The target is a PaaI family thioesterase from an unclassified Amycolatopsis.

Target sequence: MSTPPPGFVLLESSPFVALVGPIHVNDDGVLGVHVREEHRNTLGTVHGGFLMTLADISAGRTARHAIGEGAVVRTVSSTVDFLSPAAVGSWLEVETTVDRVGRRAVFTSCRVTSAGTTVARASFVLLRSQ

Starting antibody Fv, with heavy (HC) and light (LC) chains each numbered sequentially: VH: QVQLVESGGGVVRPGRSLRLSCAASGFTFSDYDMNWVRQAPGKGLEWVAYIDESSDLIYYRDSVKGRFTISRDDSKNTLYLQMNSLRTEDTAVYYCARETPLSDDGAFDVYALDVWGLGTTVTVSS VL: DIVMTQSPLSLSVTPGEPASISCRSSQSLLDPKGYNLLDWYLQKPGHSPQLLIYLASNRGSGVPDRFSGSGSGTEYTLKISRVEAEDVGVYYCMQTYDVPWTFGQGTKLEIK

The predicted pose of the binder on its target:
């Protein structure tokens, strides 16, 4: 279960990504991760905090991409809905779209899926400095 | 009280440069984002440029990019607009404008131009 | 660029009568948090512009309560419940949703 699906390569952008990973990315900017035992909650399904972490990583990456080279952003607000559990051993995918690029902030929408089922959805506001 | 006063306008030929200044008083200038807005004779308002309080975020309208440079000197409470390669279509009254204090690091993008200067006239003609 | 279209471009009002000015945008100005990013300014003859309404419906400091703003998305309205002589000037809407920030063409209000 350590081999990602075709098209996904390792994402090594920060120490925290390495800590919670390995996280992968494809050519469309979709993030992917195999759920490990370390990601589970006490009920045996994927921890909600891990889902929030994946969404935040995806939102930050997407926002910087939308702004352009040299962009700096930080998350200032998030809302997350947890819609379905996901199991240890599953492959999660995270997609983010940009809803608005404002003067100071980027507004994004994220979905976390497992086998086509939406596990979580989120919105993020990220403050830009460049 | 709260006041913005522009200076540096004048009559110049196309291709020349002018530097506009906007002197601020009656408020803590370094806390506010600032804008330039212009108005051609007999025409409406046109946003020109923006600078945030730390000079990290700067935006220009496309027709002035590469020719105009907005800047600020907080120690002098002064906003600047360096206008190079002036064209006849840059002829206008230029206003500096202060943004409402509702914008900060923790707030979402909420804007208004709550204090306007008196304006300075730039005429570009051959 | 977001195009802002005002109507009417000119209007004459008998003192004490209401006035209404429309502003339409080429795309929605409603941000993901529910704010309508539309402001109104008044430029009196011989003066610089002054803030009248921000975020579609909030009166600026010192603005009389006879001025009100409403609307959402792509259509916005400024209303003056009873026009007074000092209300003469050109009214502009402005969007702050996207750079470049753009104004409507202006609506000139005159007294009959």

Every structure and binding outcome here is predicted by computation, and none has been measured.

## Round 1: HC 33 and LC 101

Glycine goes in place of HC Asp33, which forms a salt bridge with target Arg104, and tyrosine in place of LC Trp101, which lies against target Arg103. Predicted binding is reduced, so the starting antibody remains the working design. The variant cannot be placed reliably on the target, leaving no contacts to explain the loss.

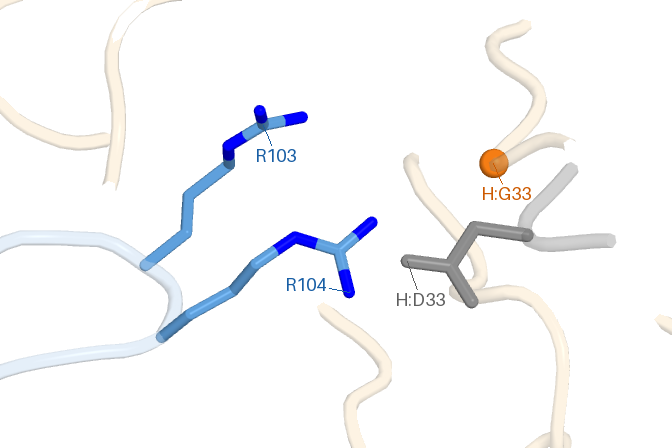
Glycine (orange) in place of HC Asp33 (gray), with target Arg103 and Arg104 (blue). Each close-up shows one of several predicted models, with close polar atoms joined by dashes; the text goes by what most predictions agree on, which may be fewer bonds.

## Round 2: HC 111 and LC 32

This round puts asparagine in place of HC Tyr111, which rests on target Arg103, and phenylalanine in place of LC Pro32, which meets target Arg100 and Phe107. The predicted effect is negative, and both swaps are dropped. No dependable model of the complex emerges, so the cause stays open.

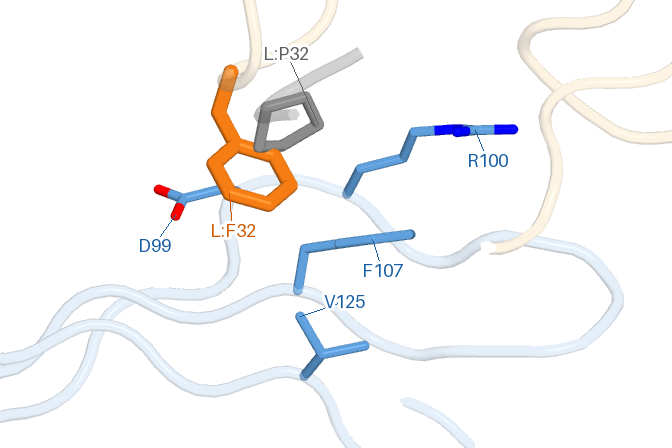
Phenylalanine in place of LC Pro32, with target Asp99, Arg100, Phe107 and Val125.

## Round 3: HC 33 and HC 108

Alanine goes in place of both HC Asp33, the partner of target Arg104, and HC Phe108, which covers target Val76, Ser77, Phe107 and Val125. The variant is a better predicted binder and becomes the working design.

Neither alanine makes much contact. However, HC Glu99 gains a salt bridge to target Arg104 and HC Ala107 reaches target Val125, while HC Asp109 and Tyr111 lose some contact. Smaller side chains may let the third HC loop resettle, though neither swap can be credited alone.

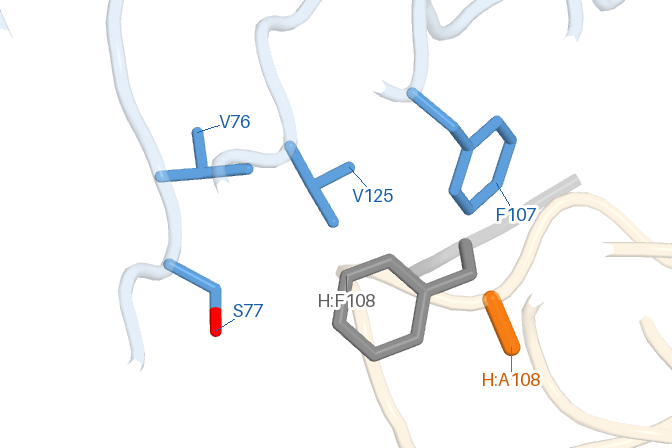
Alanine in place of HC Phe108, with target Val76, Ser77, Phe107 and Val125.

## Round 4: HC 56 and LC 33

The swaps are threonine in place of HC Asp56, which grazes target Gln130, and aspartate in place of LC Lys33, which leans on target Phe107. Predicted binding is sharply reduced, and neither is kept.

The threonine meets target Ser129, but the aspartate hardly reaches target Phe107, and the contacts gained in round 3 disappear. A short carboxylate is probably a poor substitute for lysine's long aliphatic stem beside an aromatic ring.

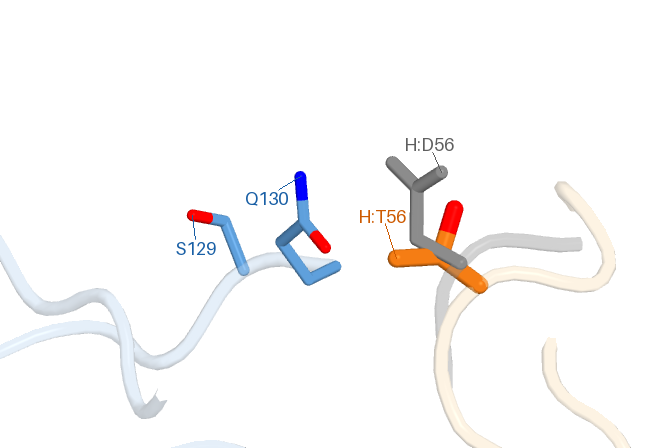
Threonine in place of HC Asp56, with target Ser129 and Gln130.

## Round 5: HC 57 and LC 37

Phenylalanine is tried in place of HC Leu57, which touches target Arg104 and Gln130, with histidine in place of LC Leu37, which just brushes target Arg100. The result is a far poorer predicted binder and is set aside. Its placement is too uncertain to show which swap is responsible.

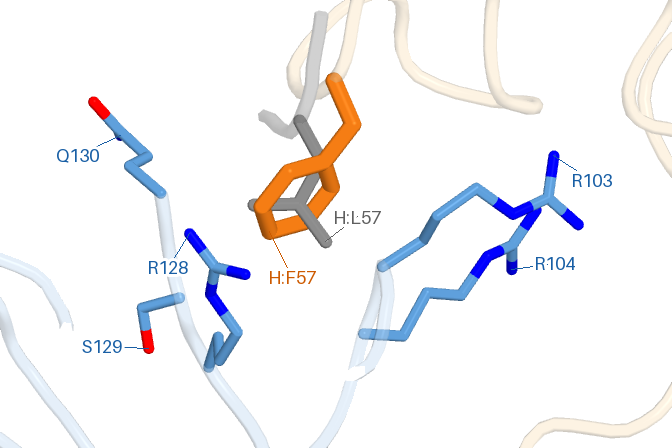
Phenylalanine in place of HC Leu57, with target Arg103, Arg104 and Arg128 to Gln130.

## Round 6: LC 97 and LC 98

Phenylalanine goes in place of LC Tyr97, which holds target Arg100 through packing and a backbone hydrogen bond, and threonine in place of LC Asp98, which skims target Val101. Predicted binding is improved, and both swaps join the working design.

The phenylalanine preserves the tyrosine's contacts, while the threonine hydrogen-bonds to the backbone of target Val101. HC Ala108 and Asp109 also gain hydrogen bonds, to target Arg100 and Ala105 respectively, though HC Glu99 releases target Arg104. A hydroxyl suits an exposed strand backbone, making threonine a plausible but unproven source of the gain.

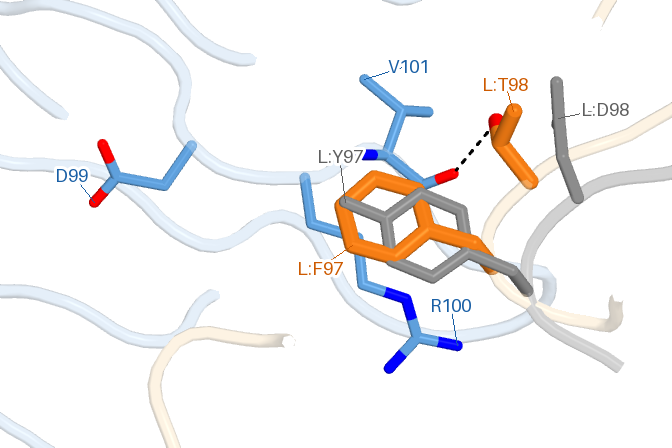
Phenylalanine and threonine in place of LC Tyr97 and Asp98, with target Asp99, Arg100 and Val101.

## Round 7: HC 57 and LC 32

Here methionine stands in place of HC Leu57, now against target Arg104, and alanine in place of LC Pro32, now against target Asp99 and Phe107. The predicted effect is strongly negative, and the working design stays.

The methionine lies on target Arg128 instead, the alanine finds no lasting contact, and HC Tyr50 loses its hydrogen bond to target Arg104. Leucine's branched shape, proline's rigid ring or both may help seat the antibody.

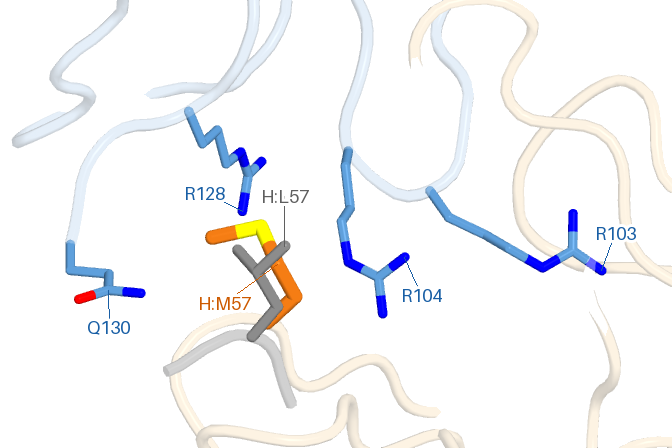
Methionine in place of HC Leu57, with target Arg103, Arg104, Arg128 and Gln130.

## Round 8: LC 97 and LC 101

Aspartate goes in place of LC Phe97 and glutamate in place of LC Trp101, whose rings lie on target Arg100 and Arg103 respectively. Predicted binding is essentially unchanged, and the working design keeps its rings.

Each acid forms a salt bridge with its arginine, but target Arg100 loses its packing with LC 97 and its hydrogen bond to HC Ala108. Arginine pairs well with both rings and carboxylates, so the gains and losses may cancel.

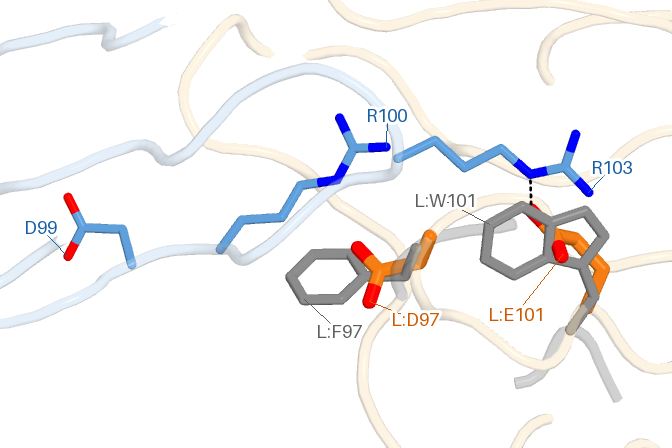
Aspartate and glutamate in place of LC Phe97 and Trp101, with target Asp99, Arg100 and Arg103.

## Round 9: HC 108 and HC 109

Phenylalanine returns in place of HC Ala108, whose backbone bonds to target Arg100, and tryptophan goes in place of HC Asp109, which pairs with target Arg100 and Arg103 and hydrogen-bonds to the target backbone from Arg103 to Ala105. This much poorer predicted binder is discarded.

Both rings find hydrophobic surface around target Val125, but the polar contacts of both positions vanish. That packing probably cannot replace a small carboxylate fitted into the target loop.

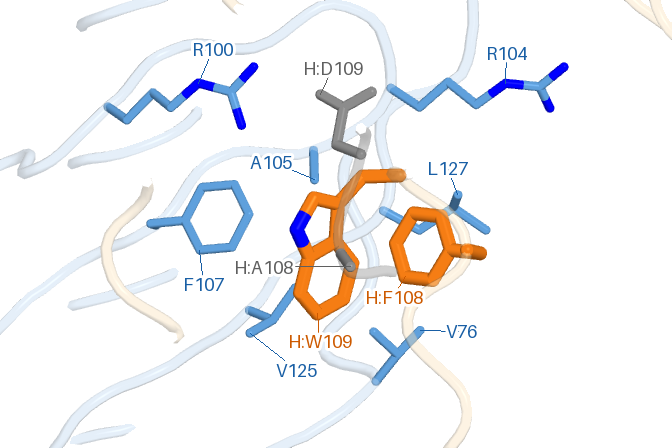
Phenylalanine and tryptophan in place of HC Ala108 and Asp109, with target residues including Arg100, Arg104, Phe107 and Val125.

## Round 10: LC 99

The only swap is aspartate in place of LC Val99, which scarcely meets target Val101. The predicted effect is positive, and the swap is carried forward.

The aspartate lies against target Arg103 and forms a salt bridge with it. HC Asn35 gains a hydrogen bond to the same arginine, and HC Glu99 regains target Arg104. The likely benefit is a complementary charge at a position that previously contributed little.

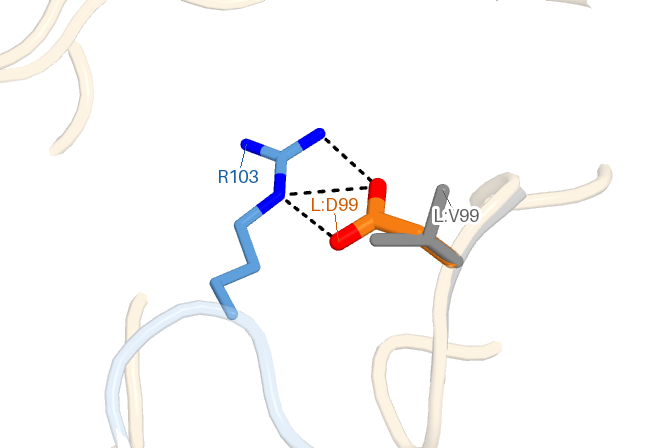
Aspartate in place of LC Val99, with target Arg103.

## Round 11: LC 37

Tryptophan goes in place of LC Leu37, which by now sits against target Arg100. Predicted binding is greatly reduced, so leucine stays.

The tryptophan still touches that arginine, but the backbones of HC Ala108 and Asp109 lose their hydrogen bonds to it. The large ring appears to crowd the arginine away from the HC loop.

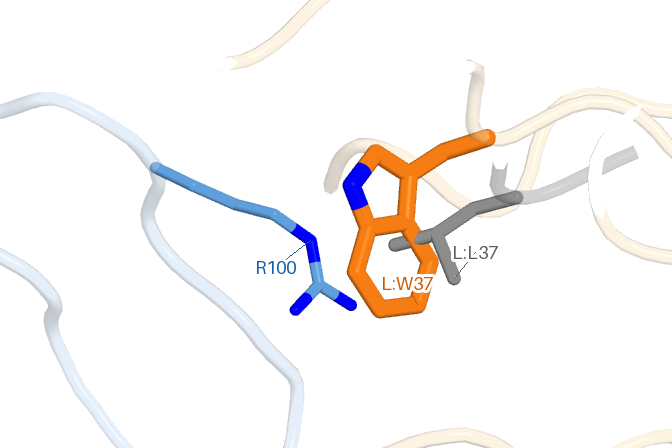
Tryptophan in place of LC Leu37, with target Arg100.

## Round 12: LC 32 and LC 97

This round places valine in place of LC Pro32, which contacts target Asp99, Arg100 and Phe107, and glutamate in place of LC Phe97, also on target Arg100. The variant is a poorer predicted binder and is not retained.

The glutamate keeps the ring's contacts and adds a salt bridge, but the valine misses target Arg100 and HC Tyr111 loses a hydrogen bond to target Arg104. Since round 8 tolerates an acid at LC 97, losing proline is the likelier cause.

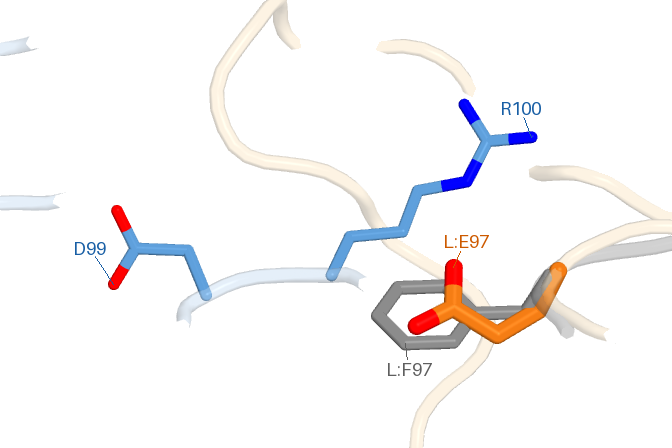
Glutamate in place of LC Phe97, with target Asp99 and Arg100.

## Round 13: HC 35 and LC 98

Serine goes in place of HC Asn35, hydrogen-bonded to target Arg103, and asparagine in place of LC Thr98, bonded to the backbone of target Val101. Predicted binding is reduced, and both swaps are dropped.

Both hydrogen bonds are lost, as is the bridge from HC Glu99 to target Arg104. The new residues are still polar, which suggests that reach and geometry matter here.

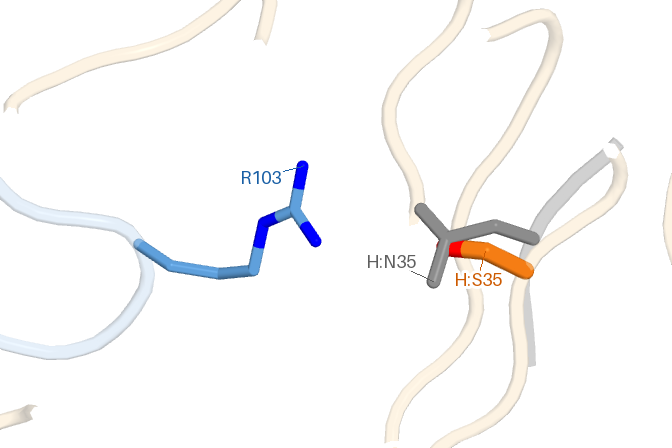
Serine in place of HC Asn35, with target Arg103.

## Round 14: HC 50 and LC 97

Glutamine is tried in place of HC Tyr50, which flanks target Arg103 and hydrogen-bonds to target Arg104, with tyrosine in place of LC Phe97, on target Arg100. The predicted effect is negative, leaving the working design as it stands.

The new tyrosine adds a bond to the backbone of target Asp99, and the glutamine still touches target Arg103. Target Arg104, however, loses its hydrogen bonds with HC 50 and HC Tyr111, which may outweigh the addition.

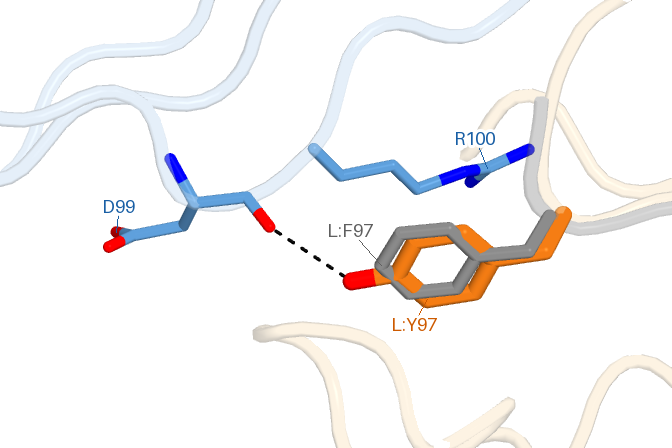
Tyrosine in place of LC Phe97, with target Asp99 and Arg100.

## The final design and what the predictions favor

The best design is the one from round 10, carrying HC Ala33 and Ala108 with LC Phe97, Thr98 and Asp99. It is a far better predicted binder than the start, and its interface is modelled with confidence.

Final sequence: VH: QVQLVESGGGVVRPGRSLRLSCAASGFTFSDYAMNWVRQAPGKGLEWVAYIDESSDLIYYRDSVKGRFTISRDDSKNTLYLQMNSLRTEDTAVYYCARETPLSDDGAADVYALDVWGLGTTVTVSS VL: DIVMTQSPLSLSVTPGEPASISCRSSQSLLDPKGYNLLDWYLQKPGHSPQLLIYLASNRGSGVPDRFSGSGSGTEYTLKISRVEAEDVGVYYCMQTFTDPWTFGQGTKLEIK

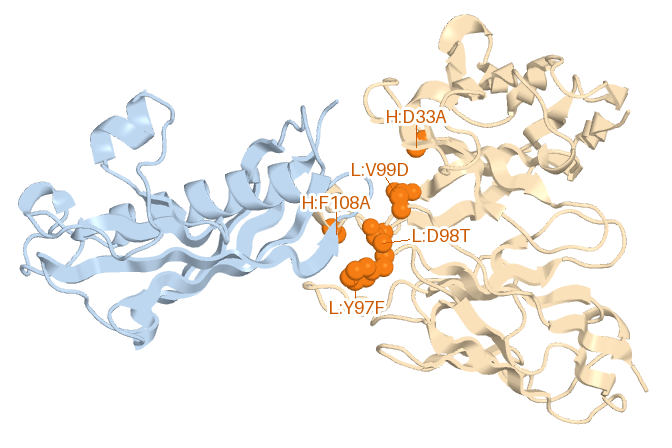
The final complex, with the target pale blue, the binder pale orange and side chains that differ from the start as orange spheres.

The predictions favor surrounding target Arg100, Arg103 and Arg104 with both acids and rings. LC Asp31, LC Asp99, HC Glu53 and HC Glu99 supply the charge, while HC Tyr50, Tyr59 and Tyr111 and LC Phe97 and Trp101 supply aromatic packing. An acid helps at the underused LC 99, whereas trading contacting rings for acids brings no predicted gain in the pairs tried.

They also favor short polar side chains with the appropriate reach: HC Asp109 and LC Thr98 for the target backbone, and HC Asn35 for target Arg103. Alanines at HC 33 and 108 are favored as a pair.

The clearest thing to avoid is tryptophan's bulk at LC 37. Replacing LC Pro32, LC Lys33, HC Tyr50, HC Leu57 or HC Asp109 also goes with weaker predicted binding, although each is tested only alongside another swap.